User: My minibinder covers an exposed strand edge and the neighbouring helices and loops of a Stachybotrys dienelactone hydrolase domain-containing protein.

Target: MSGEQDSQLPSYESFQIDQYCTLKIPSGSSSNAGPGLIIIVPWHPHTRATNPDQTPTDPEPVDKWATQGFTVAGLTVPPDGAFDAKSRIQMALRVLREQSSIKAPGTVGLIIHDNSVVDAVDRASAALRTDGIACIIMYLAESHLPLWTPPNAPVPTLLHASRPDHGFAVFEDAPSFLTLESYPNTKPLFALANYTDYNAEAANLAHSRSVGFLKEHISLAPR

Starting binder: EYVLRFVLPPDLSNREKIRVLLDRLESVKRQYANNPDNRDLYEQFKDDFDDLIRRLEEAISDVDEDEVDELERAIERLFRRIRRARRRRLAQ

Structure prediction before any mutation:
Amino acid sequence: MSGEQDSQLPSYESFQIDQYCTLKIPSGSSSNAGPGLIIIVPWHPHTRATNPDQTPTDPEPVDKWATQGFTVAGLTVPPDGAFDAKSRIQMALRVLREQSSIKAPGTVGLIIHDNSVVDAVDRASAALRTDGIACIIMYLAESHLPLWTPPNAPVPTLLHASRPDHGFAVFEDAPSFLTLESYPNTKPLFALANYTDYNAEAANLAHSRSVGFLKEHISLAPR
Amino acid sequence: EYVLRFVLPPDLSNREKIRVLLDRLESVKRQYANNPDNRDLYEQFKDDFDDLIRRLEEAISDVDEDEVDELERAIERLFRRIRRARRRRLAQ
Repeated sequence: MSGEQDSQLPSYESFQIDQYCTLKIPSGSSSNAGPGLIIIVPWHPHTRATNPDQTPTDPEPVDKWATQGFTVAGLTVPPDGAFDAKSRIQMALRVLREQSSIKAPGTVGLIIHDNSVVDAVDRASAALRTDGIACIIMYLAESHLPLWTPPNAPVPTLLHASRPDHGFAVFEDAPSFLTLESYPNTKPLFALANYTDYNAEAANLAHSRSVGFLKEHISLAPR
Repeated sequence: EYVLRFVLPPDLSNREKIRVLLDRLESVKRQYANNPDNRDLYEQFKDDFDDLIRRLEEAISDVDEDEVDELERAIERLFRRIRRARRRRLAQ
């Protein structure tokens, strides 16, 4: 019978795990391990209207990655900013691992869209590697980078750095785990369509670079 | 150990270069000051930030290329000192 999904049907199922955690499970996911993503996003009081006259926009990251075949645990940073990064990421990992496809090592990546939690993630970095996070993607302001100190035993890390003017930053003698991409004339939340920061060209480029990075570092990433 | 180097567009005037460096330094200062985990380190370096900001503000109207280079190197030295101090704290 028909094997094509109707465009009106979602390509994933959504579950609310708690007030600030959602789970997105793609239809027809692999029976083997992976791929999974934990995605940390800032809280936003408004969501895009579902009005059919609305100009098409980039989907929310949790939805966008789920449509690309990742099982996604989406973590929202609460509006008061209280976020225990280690505890919340460990909970998200447990939720993902309850899915039979997300049990092998090296199948879960972490994506961070909220600059405010970067230091907390850095403090948790040794536990993250031990817990089996295969790689990290961070969106942050370039102004954070001069003071950033990467951990001693890090996982592969891709940085999408925003900056308000021309020019770019270059790591001299960068460690092999670290890749820096710079986006001039952008603001820190440039990849989030619900924010005035949004820059479609930069967001699309960053997303394309993230796809390649995840294919390199996560076992069983979707074809 | 790594070093972050910032590449200024070559077509900027010296005044424009100083403006970029000033805006950038102020942005780094704000990001550092607004992180409660860095309060002690921020207080340790606050006067150094303010001194360099003052030097940049004084230079903005009449600066030559050698002064631009010197101020850029001074900013890099400050960031290196801060990174070393932060690394020592994390190793404890």

How do they meet?

Model: Every structure and binding outcome here comes from computation rather than measurement. The binder's first strand pairs with target Phe168 through Glu172, while its first and third helices gather around target Pro146 and Leu147. Polar side chains reach target Asp119 and Arg123. Each variant carries mutations in the binder and is compared with its parent, the best design so far.

User: What consequence does V3S with D37E have for binding?

Model: Predicted binding becomes stronger, and this variant becomes the parent. Strand residue 3 keeps its backbone hydrogen bond with target Glu172, and loop residue 37 its salt bridge with target Arg123. Elsewhere, binder Arg24 gains a hydrogen bond to the target's His166 backbone, and binder Val28 meets target Pro146. The fit may be subtly better, but neither mutation can be credited alone.

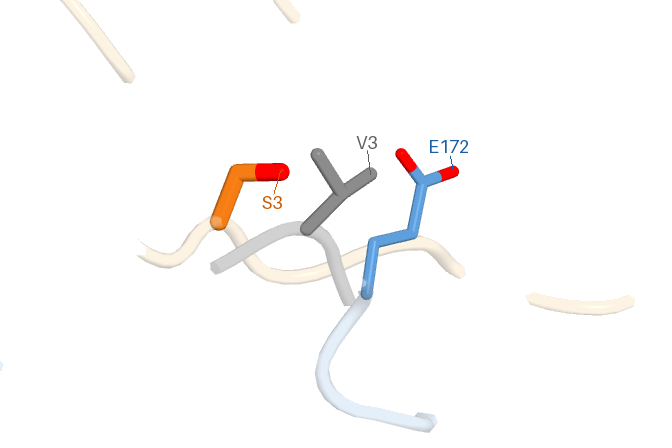
V3S beside target Glu172, with the old side chain gray, the new one orange and the target blue. These views use one predicted model apiece and draw its polar contacts as dashes; the text follows the consensus of the predictions, so the two can differ.

User: Is Y32K with R83Q a favourable change?

Model: No, it is predicted to be unfavourable. Lys32, in the first helix, still touches target Leu147. In the third helix, Gln83 retains contact with target Pro146 but loses arginine's hydrogen bond to that backbone and its contact with Leu147. New hydrogen bonds elsewhere apparently do not compensate.

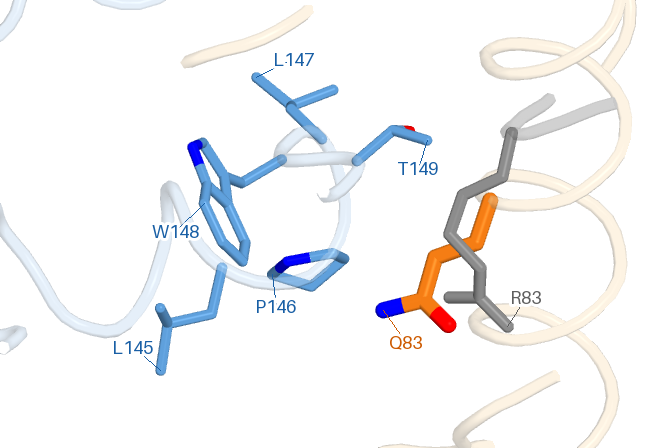
R83Q with target residues Leu145 through Thr149.

User: Is binding diminished in the Y32R, R83F variant?

Model: Yes, predicted binding is greatly diminished. No reliable bound arrangement emerges, so explanations are tentative. Phenylalanine cannot reproduce Arg83's side-chain hydrogen bond to target Pro146, and Arg32 puts a charge where a ring lies against the target's nonpolar Leu147.

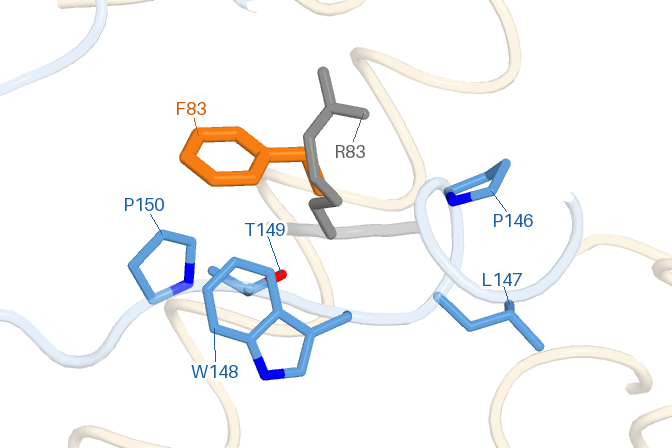
R83F with target residues Pro146 through Pro150.

User: Might the V7Q, P9H variant bind more poorly?

Model: Yes, poorer binding is expected. In the parent, strand residue Val7 rests against target Phe168 and Val170, and loop residue Pro9 against target His166 and Gly167. Larger, polar replacements may suit these spots less well, but the variant's placement is too uncertain to tell.

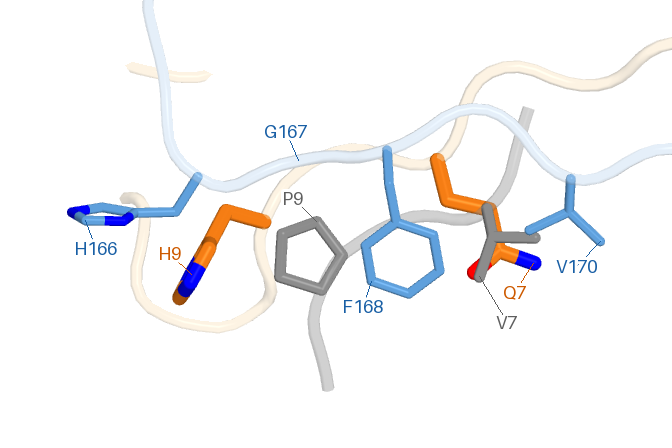
V7Q and P9H with target His166, Gly167, Phe168 and Val170.

User: Assuming the L4F, N35S variant were built, would it beat the parent?

Model: Probably not; it is predicted to fall short. On the strand, Phe4 gives up target Pro146 and reaches Trp148 and Leu180. In the loop, Ser35 loses asparagine's hydrogen bond to target Asp119. The contacts gained earlier by binder Arg24 and Val28 also disappear, suggesting a shifted fit.

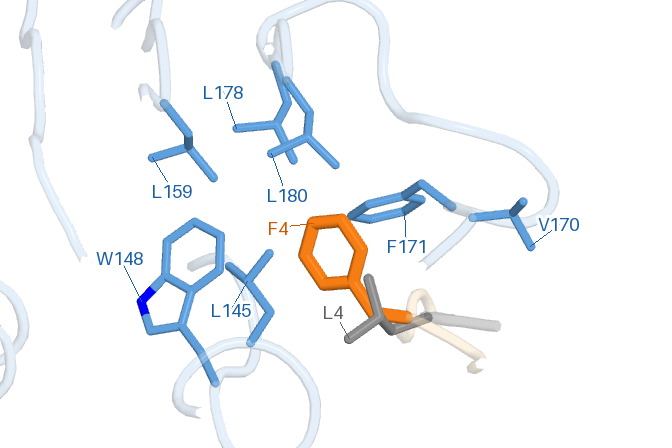
L4F among target residues including Leu145, Trp148, Phe171 and Leu180.

User: What do L4F, R5K and N38D together do to binding?

Model: Modelled binding becomes weaker. Phe4 again reaches new hydrophobic neighbours, but binder Ser3 loses its backbone pairing with target Glu172, and Lys5 lacks arginine's salt bridge to that residue. Loop residue 38 trades a hydrogen bond with target Asp119 for likely repulsion between negative charges. Any of these could contribute.

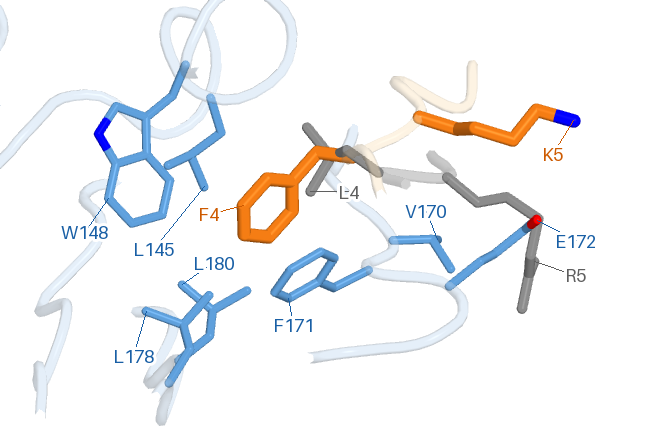
L4F and R5K with target residues including Leu145, Trp148, Phe171 and Glu172.

User: Would Q31H with E37F be favourable?

Model: No, the prediction is unfavourable. His31, in the first helix, hydrogen bonds to target Asn115 and His144, where glutamine only grazes the surface. However, Phe37 exchanges the salt bridge with target Arg123 for contact with target Gly81 and Ser116. Losing that charge pair may outweigh the gains.

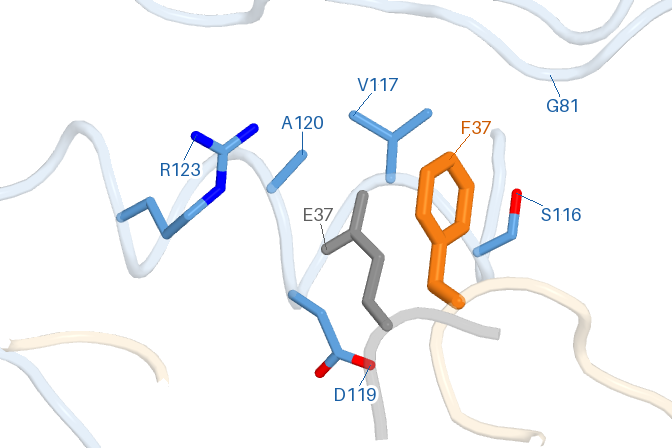
E37F with target residues including Gly81, Ser116 and Arg123.

User: Does the Y32F, L90W variant show diminished binding?

Model: No; predicted binding is enhanced, and both mutations carry forward. Phe32 keeps contact with target Leu147 without tyrosine's hydroxyl. Late in the third helix, Leu90 touches only target Arg123, whereas Trp90 also covers Asp122 and Thr149. Its broad ring plausibly helps, though its effect is not isolated. Binder Arg86 also gains a hydrogen bond to the target's Leu147 backbone.

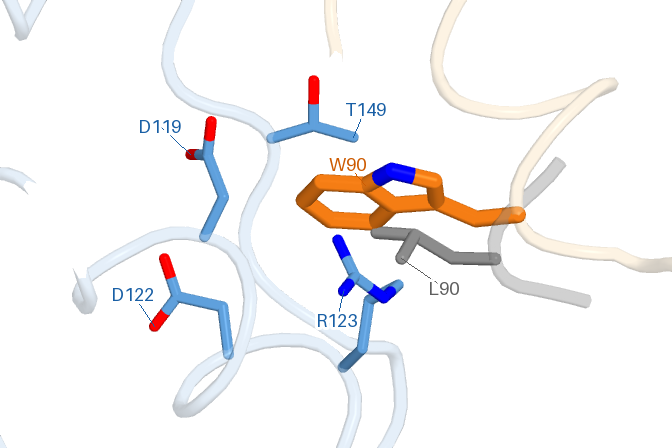
L90W with target Asp119, Asp122, Arg123 and Thr149.

User: Should I expect poorer binding from V28L, E37F and F79Y?

Model: Yes, much poorer binding is expected. In the first helix, Leu28 loses valine's contact with target Ser143, and in the third, Tyr79 loses phenylalanine's contact with target Leu147. Phe37 again forfeits the salt bridge to target Arg123. Disturbed packing and lost charge pairing may compound each other.

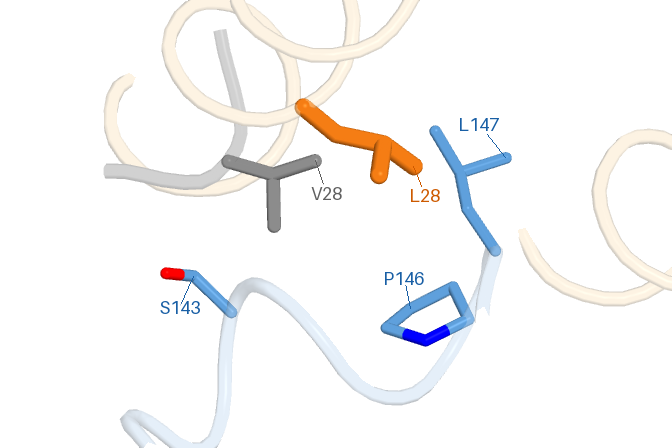
V28L with target Ser143, Pro146 and Leu147.

User: If built, would the V7L, R86Y variant outperform the parent?

Model: Probably not; its computed binding falls short. Leu7 preserves valine's strand contacts. Tyr86, in the third helix, loses arginine's salt bridge to target Asp119 and hydrogen bond to the Leu147 backbone, while binder Trp90 slips off target Asp122 and Thr149. That points toward position 86 without proving it.

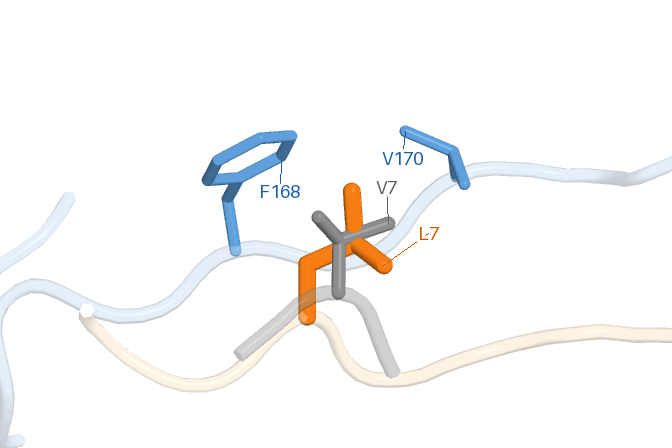
V7L with target Phe168 and Val170.

User: What is the consequence of Q31N with R86K?

Model: Binding is predicted to strengthen, making this the parent. Asn31 moves its hydrogen bond from target His144 to Ser143 while still touching His144. Lys86 preserves arginine's bonds to target Asp119 and Leu147 and adds contact with Thr149. Both keep their chemical character, so the benefit may come from a better-matched reach.

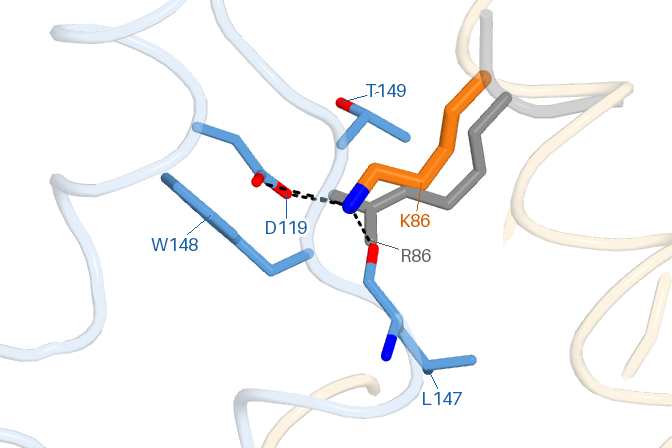
R86K with target Asp119, Leu147, Trp148 and Thr149.

User: Is the combination of R5K, S27A and V28T favourable?

Model: It is predicted to be about neutral, so the parent stays. This time Lys5 keeps the salt bridge to target Glu172. Ala27, in the first helix, only skims target Ser143, as serine does. Thr28 stays against target Leu147 but replaces valine's packing against Ser143 and Pro146 with a hydrogen bond to the Ser143 backbone, perhaps an even trade.

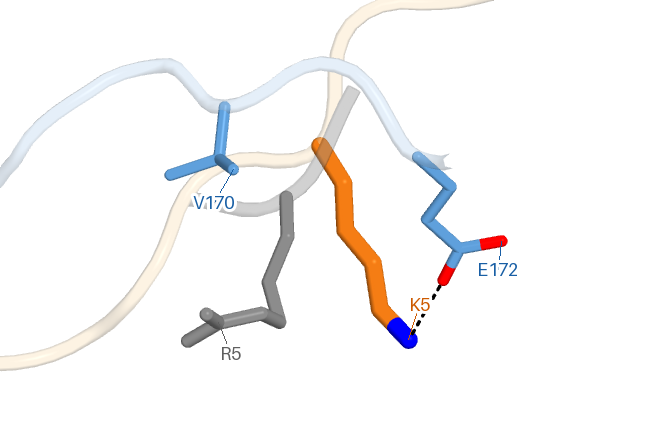
R5K with target Val170 and Glu172.

User: Is binding diminished with F32L, N35R and F49S?

Model: Yes, sharply so in the prediction. Leu32 still touches target Leu147, and residue 35 goes from brushing target Asp119 to hydrogen bonding with His144. Ser49, in the second helix, loses only a marginal contact with target Leu147. These changes explain little of the drop. Removing both aromatic rings may unsettle the binder's core, which would fit the contacts lost by binder Tyr2, Leu4 and Phe79.

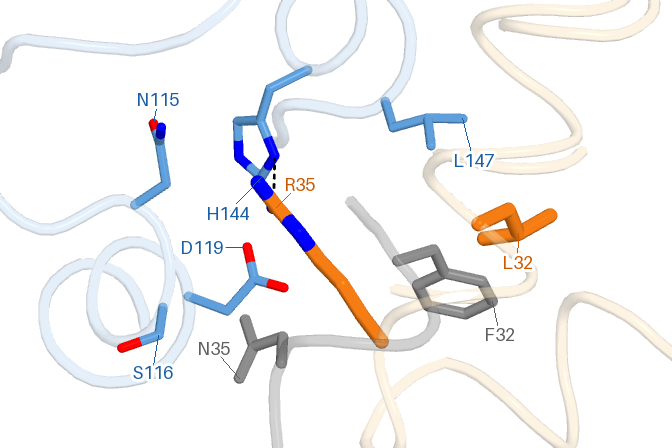
N35R and F32L with target Asn115, Ser116, Asp119, His144 and Leu147.

User: Might the L4M, P36Y, F79Y variant bind more poorly?

Model: No; it is expected to bind better and becomes the parent. Flexible Met4 keeps leucine's contacts with target Leu145, Ala169 and Phe171, though not Pro146. Loop residue Tyr36 reaches target Gly81, whereas proline has no lasting contact. Tyr79 here retains both target Pro146 and Leu147, so tyrosine is compatible with this position. The individual contributions remain unresolved.

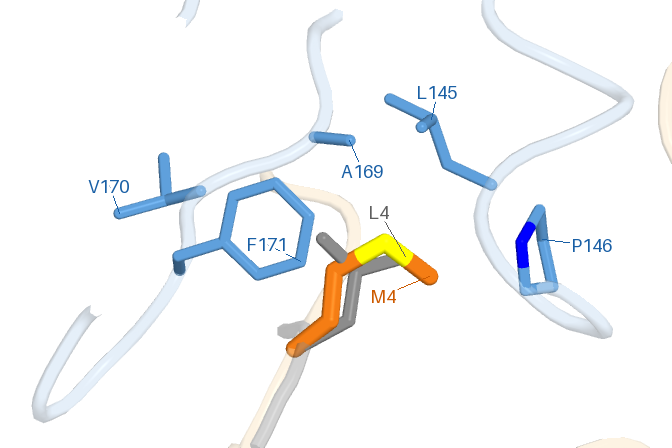
L4M with target Leu145, Pro146, Ala169, Val170 and Phe171.

User: Would a variant built with F6Y, K86A and R87K beat the parent?

Model: Probably not; it is predicted to bind less well. On the strand, Tyr6 loses phenylalanine's close fit against target Glu142, Pro146 and Ala169. Ala86 cannot make lysine's bonds to target Asp119 and Leu147, and neighbouring Lys87 loses arginine's contact with target Thr149. Each loss could matter.

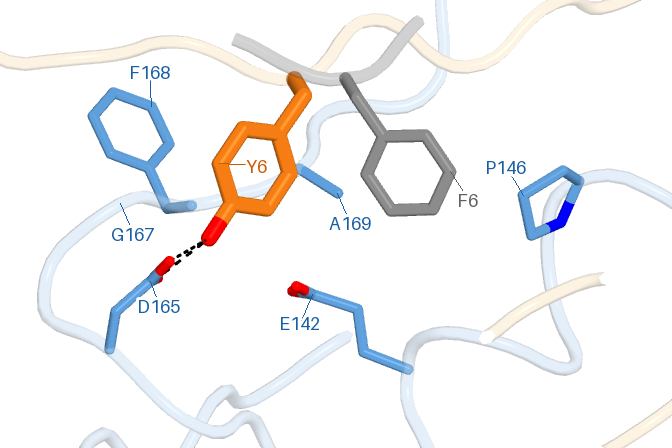
F6Y with target residues including Glu142, Pro146, Phe168 and Ala169.

User: Which design is best overall?

Model: The one carrying V3S, L4M, Q31N, Y32F, P36Y, D37E, F79Y, R86K and L90W. Its interface is confidently modelled, and its predicted binding is far better than the starting design's.

Final binder: EYSMRFVLPPDLSNREKIRVLLDRLESVKRNFANNYENRDLYEQFKDDFDDLIRRLEEAISDVDEDEVDELERAIERLYRRIRRAKRRRWAQ

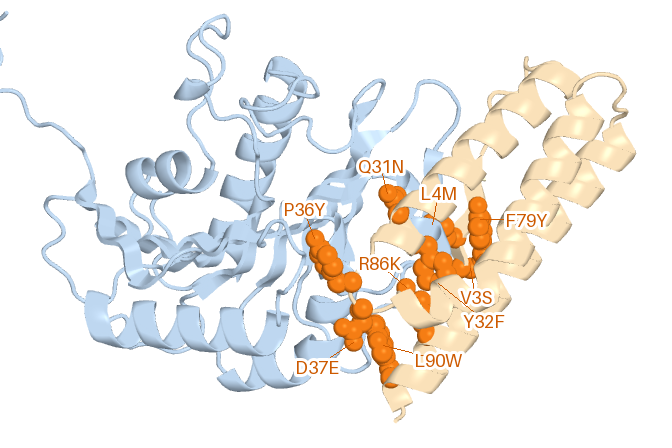
The final complex, with the target pale blue, the binder pale orange and side chains that differ from the start as orange spheres.

User: What does this target want from a binder?

Model: The predictions favour a strand paired with target Phe168 through Glu172, carrying methionine or leucine at binder position 4, a positive charge at 5, phenylalanine at 6 and valine at 7. Around target Pro146 and Leu147, they favour a compact residue at binder position 28, aromatic rings at 32 and 79, and arginine at 83 to bond with the backbone.

At the polar edge, they favour binder Asn31 facing target Ser143, Glu37 facing target Arg123, and Lys86 facing target Asp119, with binder Trp90 spread across the adjacent surface.

They disfavour variants that break those salt bridges, put an acid at binder position 38, enlarge 4 to phenylalanine or 28 to leucine, make 7 and 9 polar, or strip the rings from 32 and 49. Because the mutations come in groups, each single-position preference remains an inference.